Scientist: The target is a glycine N-acyltransferase-like protein from Haliotis, or possibly one domain of it: MFLIPLRPIPEGFKMTGLKPEQAAVVNSLWKYNDDKHSEIYIQDIIGKLPSCCLYDADGAMVGFALNYHYGAVGMLHVLAEHRGKGYAKVIMSHLASLCLQQCDEVFVLPDEENVASIKLHEDIGFKQVPDSKRVALVVE

The starting nanobody, numbered sequentially along its chain, is: QVQLQESGGGLVQAGGSLRLSCAASGNISSLELYGWYRQAPGKEREFVAGIVGDTTGYADSVKGRFTISRDNAKNTVYLQMNSLKPEDTAVYYCAARSPFRRDPYWGQGTQVTVSS

Predicted complex (target, then binder):
Amino acid sequence: MFLIPLRPIPEGFKMTGLKPEQAAVVNSLWKYNDDKHSEIYIQDIIGKLPSCCLYDADGAMVGFALNYHYGAVGMLHVLAEHRGKGYAKVIMSHLASLCLQQCDEVFVLPDEENVASIKLHEDIGFKQVPDSKRVALVVE
Amino acid sequence: QVQLQESGGGLVQAGGSLRLSCAASGNISSLELYGWYRQAPGKEREFVAGIVGDTTGYADSVKGRFTISRDNAKNTVYLQMNSLKPEDTAVYYCAARSPFRRDPYWGQGTQVTVSS
């Protein structure tokens, strides 16, 4: 049974998994980008773990999120022209739902100063882990 | 502390082969990205090959000739270099990195010289 409320995909939009061929684009938008070396990491995790990519009605990329190798969801990105429309919540709620089909819990590790990310995840059902040395949020 | 020790460089004739090794030790549990870079005299350091898990990637100039591999039990990364060309002459550096840090750890480098 799905415990996280899915945010509906907007009319005309599509959501799919990322493909390994998209690793270069994803890497270019990642803050830890170190060119081809980090691209290989992204290609590896896209090929092995769940991901979500949202496309608009014209087929253009809107944003995405994926799993890191250690099981946290992250690398949540919405392209600048698409921000402020709730698309990050659409993407993350769907990714979390996919991950809960395979695991008992899903977690995210946002930077502690990133209040917007913490709030976003709480709004879709993640709960902060108490008494942790770093901010962690979990949904079951 | 992280230590990366390269070995296996040397002088080889064009068309020949060399195998480079990079032994990693120290606090390496968080280092998922291993690879090889090279720097020819007067040029910037360039990516050669990388490995993460079973996934590999190569610079276009070496595809089909070089193979990267990893022995996790020995914490050692290898670069098998076949069909070597004079253009492959460079100091080859092992690099290791966490996916969440931009700055890799570097080895001291090993010289590869390919004669015509």

Where does it sit?

Colleague: Against the target's helical residues between K36 and K48, a loop from W30 to D34, and Y68, H69 and Y70. Every structure and binding outcome here is computed, not measured. Each mutant is compared with the template, the best design so far.

Scientist: Take the binder mutations E32L and R102K. In CDR1, E32 rests on target H69. In CDR3, R102 lies against target Y32 and hydrogen-bonds to the backbone of target K31.

Colleague: Predicted binding is unchanged, so the template stays. Both replacements keep those contacts, and binder F100 also reaches H69. Lysine apparently covers for arginine.

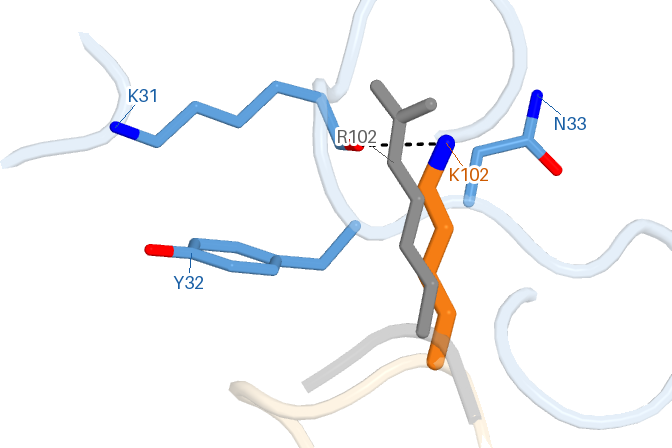
R102K beside target K31, Y32 and N33, with the old side chain gray, the new one orange and the target blue. Throughout, dashed lines are the polar contacts of just the one model drawn; the text counts only contacts that most of the models share.

Scientist: What about V52Y with Y58Q in CDR2? V52 sits against target I40, Y41 and D44, while Y58 has no steady contact.

Colleague: The mutant ranks far lower and is dropped. It has no reliable pose, so contacts cannot explain the loss.

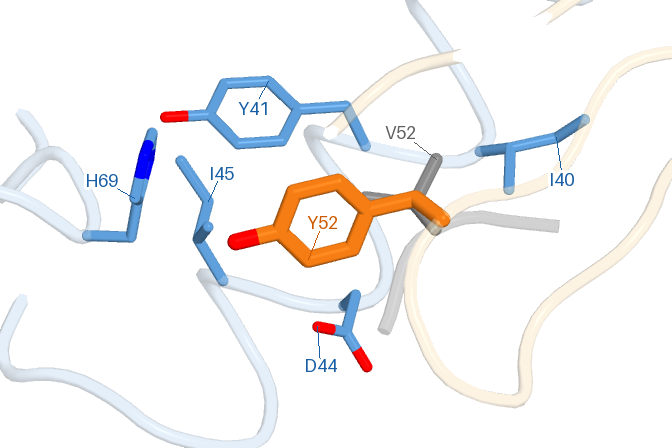
V52Y with target I40, Y41, D44, I45 and H69.

Scientist: And V52Y with R97K? R97 packs against target D34, forms a salt bridge with it and hydrogen-bonds to the target's Y32 backbone.

Colleague: That pair is predicted to stabilize the complex and becomes the template. Y52 trades target I40 for H69, and K97 keeps only the salt bridge. Binder D54 now pairs with target K48 and F100 reaches H69, though binder E32, L33 and R102 lose some packing. The tyrosine may suit the target's neighboring rings, but either mutation could be responsible.

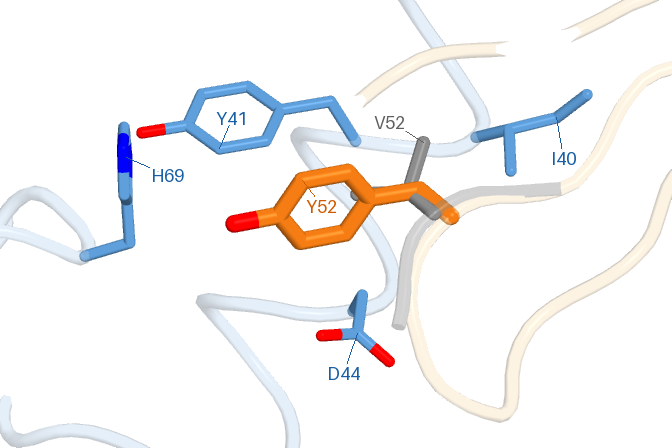
V52Y with target I40, Y41, D44 and H69.

Scientist: How do L33I and G35L fare in CDR1? L33 leans on target H37, which G35 only grazes.

Colleague: They are expected to reduce affinity sharply, and no convincing pose emerges. Isoleucine branches next to the backbone and leucine adds bulk where glycine had none, so either might distort the fit.

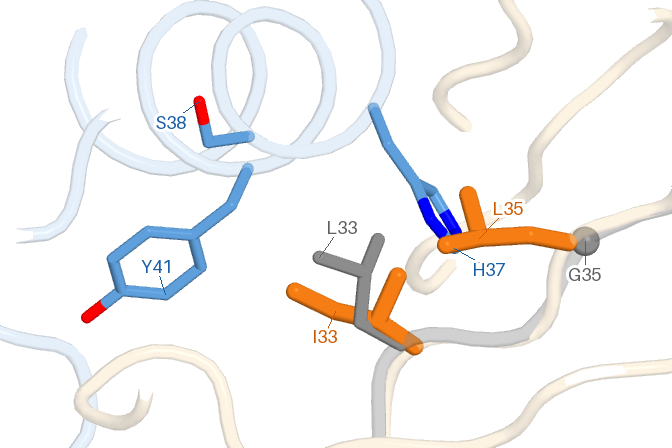
L33I and G35L laid onto the template's pose, near target H37, S38 and Y41.

Scientist: Suppose we combine Y52V with G53S. Y52 contacts target Y41, D44 and H69, and G53 just brushes D44 and K48.

Colleague: The ranking holds about level, and the template stays. V52 regains target I40 but loses H69, and S53 hydrogen-bonds to K48. Binder D54 also comes close to the like-charged target D44, so gains and losses may cancel.

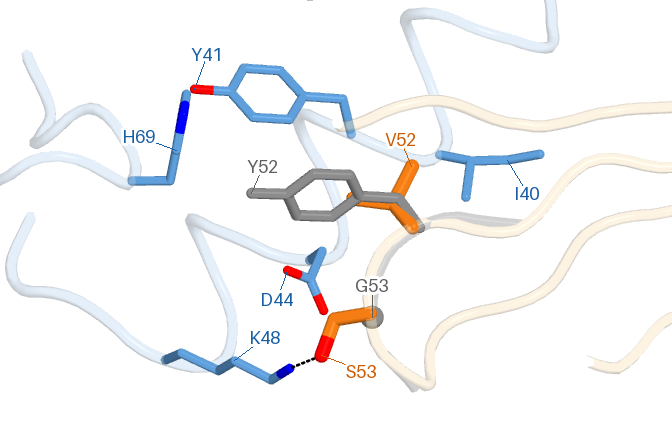
Y52V and G53S with target I40, Y41, D44, K48 and H69.

Scientist: What about Y52Q with P99E? Like Y52, the binder's P99 rests on target Y41.

Colleague: Predicted binding is greatly reduced, with no dependable pose. Two rings against Y41 become flexible, polar side chains, which plausibly cover it poorly.

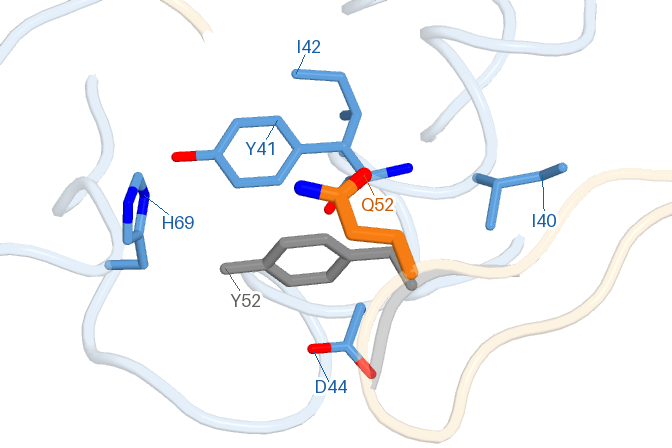
Y52Q laid onto the template's pose, near target I40, Y41, I42, D44 and H69.

Scientist: And Y52V with T55V? T55 lies against target I40, Q43 and D44, and hydrogen-bonds to D44.

Colleague: This mutant ranks far lower and cannot be placed with confidence. Valine at 52 is tolerated alongside G53S, so suspicion falls on T55V. It keeps threonine's shape but removes the hydroxyl that can bond to D44.

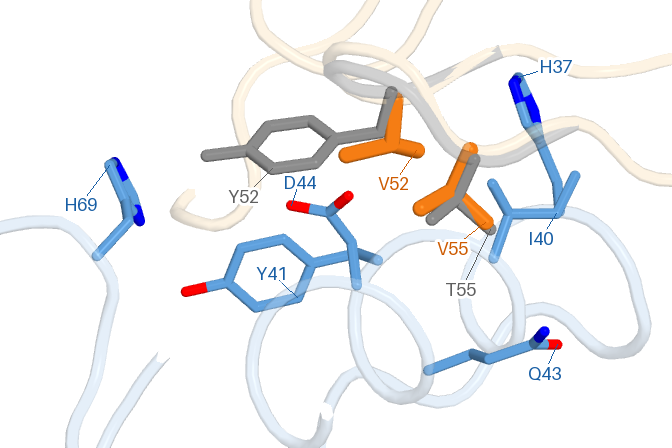
T55V and Y52V laid onto the template's pose, near target H37, I40, Y41, Q43, D44 and H69.

Scientist: Then consider E32Q with Y52V. In this template, binder E32 hydrogen-bonds to target H69.

Colleague: Predicted binding is about the same, so neither is kept. Q32 preserves the bond and also packs against H69, suggesting the charge is dispensable. V52 returns to target I40, while the salt bridge from binder D54 to target K48 disappears.

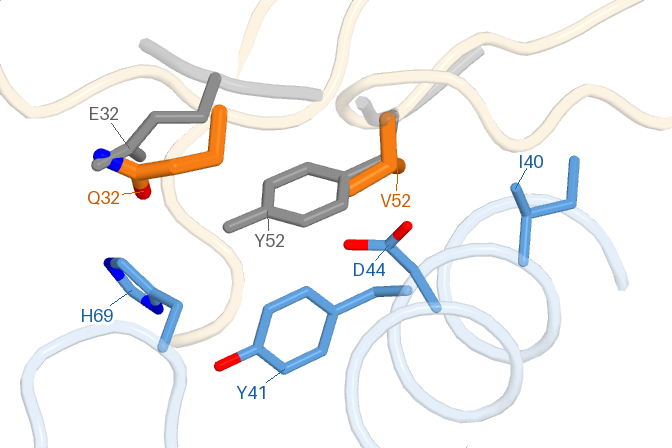
Y52V and E32Q with target I40, Y41, D44 and H69.

Scientist: What happens with E32I and T56K? E32 has that bond to H69, and T56 scarcely meets target I40.

Colleague: They are predicted to destabilize the complex severely, leaving no trustworthy pose. Leucine at 32 is tolerated without the bond, so isoleucine's branching or the long, charged lysine seems a likelier cause.

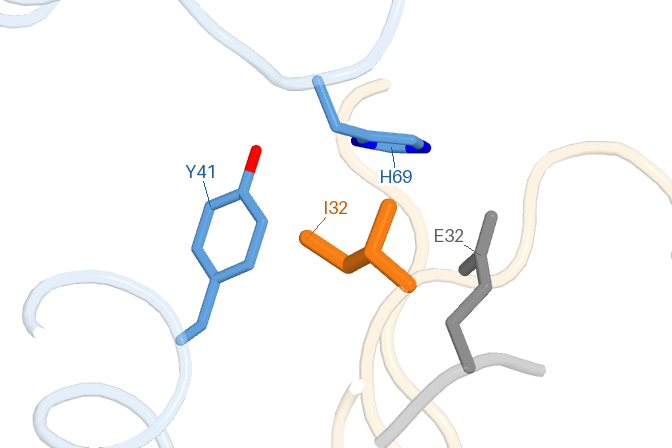
E32I beside target Y41 and H69.

Scientist: How about L33I with Y52V, changing the residues on target H37 and on Y41, D44 and H69?

Colleague: Expected affinity falls steeply, and the pose is unresolved. Both mutants carrying L33I fare badly, while valine at 52 can be tolerated. I infer that position 33 favors leucine's shape, although L33I never appears alone.

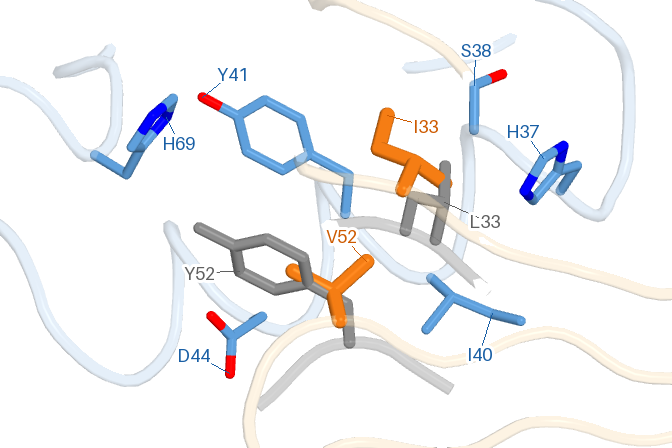
Y52V and L33I with target H37, S38, I40, Y41, D44 and H69.

Scientist: And Y52P with A95P? Y52 has the same partners, and binder A95 makes only glancing contact with target H37.

Colleague: The pair ranks far lower, without a credible pose. Proline restricts the backbone and removes its hydrogen-bond donor, so either mutation could disturb the nanobody's own structure.

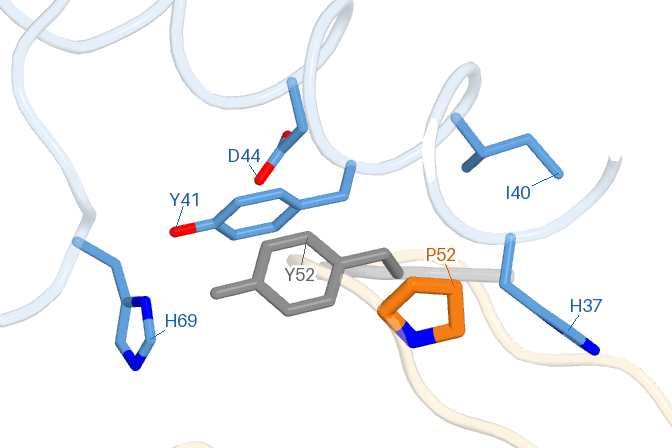
Y52P with target H37, I40, Y41, D44 and H69.

Scientist: What of G53S with R101S? G53 skims target D44 and K48, and R101 hardly reaches target Y32.

Colleague: Predicted binding is improved, and this becomes the template. S53 hydrogen-bonds to K48, despite binder D54 nearing target D44, and S101 stays peripheral. The same bond brings no net gain alongside Y52V, so keeping Y52 or shedding the arginine may also matter.

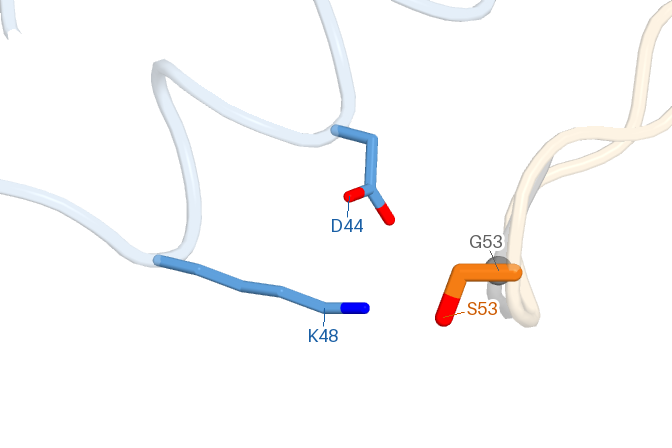
G53S beside target D44 and K48.

Scientist: Now E32L with Y58Q. E32 still bonds to target H69, and Y58 lightly brushes target K36.

Colleague: Together they are expected to enhance affinity, and both enter the template. L32 packs against H69, while Q58 stays marginal. Binder K97 gains packing on target D34, as does R102 on target Y32. Each mutation appears earlier in a neutral or much poorer mutant, so their effects seem to depend on context.

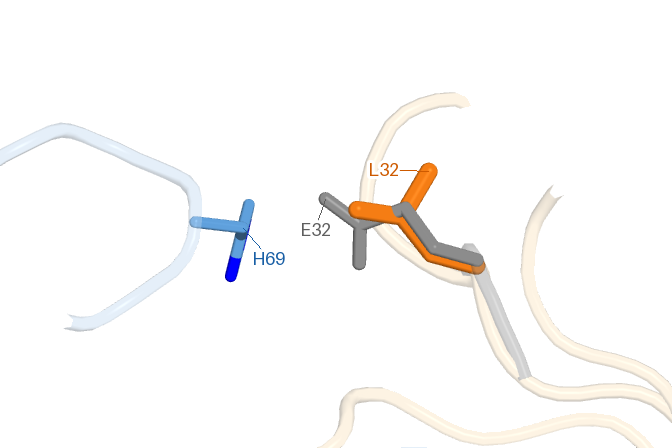
E32L beside target H69.

Scientist: What do Y34Q and P99L do? Binder Y34 makes a backbone hydrogen bond to target H37, and P99 sits on target Y41.

Colleague: The mutant ranks lower and is set aside. Both contacts survive, but binder F100 loses target H69 and R102 loses its packing on target Y32. Proline may help hold CDR3 in shape, though Y34Q could contribute.

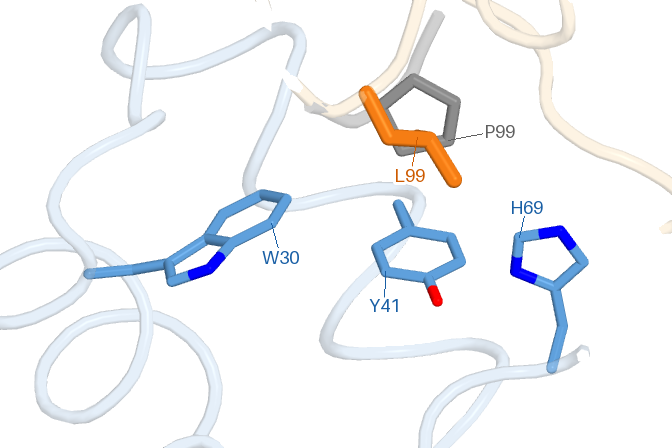
P99L with target W30, Y41 and H69.

Scientist: And L32F with F100E? L32 lies on target H69, and F100 nestles among target W30, Y32, Y68, H69 and Y70.

Colleague: Predicted binding is drastically reduced, so the template stands. F32 contacts target Y41 and H69, but E100 leaves the aromatic cluster and only grazes target R134. Binder P99 shifts from target Y41 to Y70, and R102 pairs with target D111. A carboxylate is probably a poor substitute for a ring in that cluster.

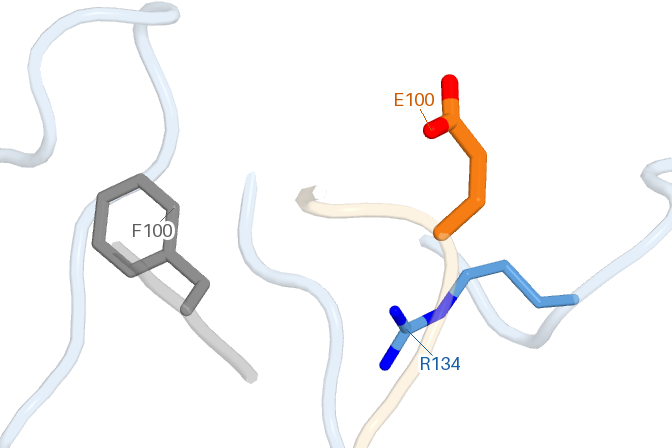
F100E near target R134, with the old binder laid onto the new pose.

Scientist: Which design is best overall?

Colleague: The one carrying E32L, V52Y, G53S, Y58Q, R97K and R101S. It ranks far higher than the start, with a moderately confident predicted interface: QVQLQESGGGLVQAGGSLRLSCAASGNISSLLLYGWYRQAPGKEREFVAGIYSDTTGQADSVKGRFTISRDNAKNTVYLQMNSLKPEDTAVYYCAAKSPFSRDPYWGQGTQVTVSS

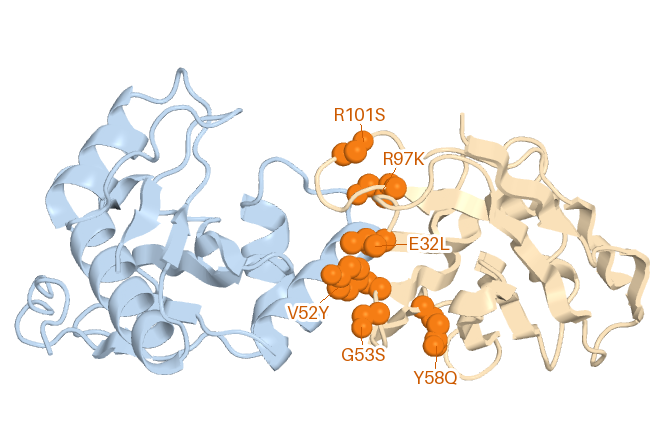
The final complex, with the target pale blue, the binder pale orange and side chains that differ from the start as orange spheres.

Scientist: So what does this target want from a binder?

Colleague: The predictions favor an aromatic ring at binder position 100, inside the cluster around target W30 and Y70. Nearby, they favor proline at 99 on target Y41, and positive side chains at 97 and 102 facing target D34 and the K31 backbone.

Along the target helix, they favor leucine at binder 33 against H37, tyrosine or valine at 52, and hydroxyls at 53 and 55 for K48 and D44. Binder 32 can meet target H69 with leucine, glutamine or glutamate. Framework residues complete the modelled interface: binder Y37 bonds to target H37, F47 covers K36, H37 and I40, and D60 pairs with K36.

They disfavor mutants with acids at binder 99 or 100, isoleucine at 32 or 33, valine at 55, prolines at 52 and 95, leucine at 35 or lysine at 56. All these mutations come in pairs, so blame on any single one remains an inference.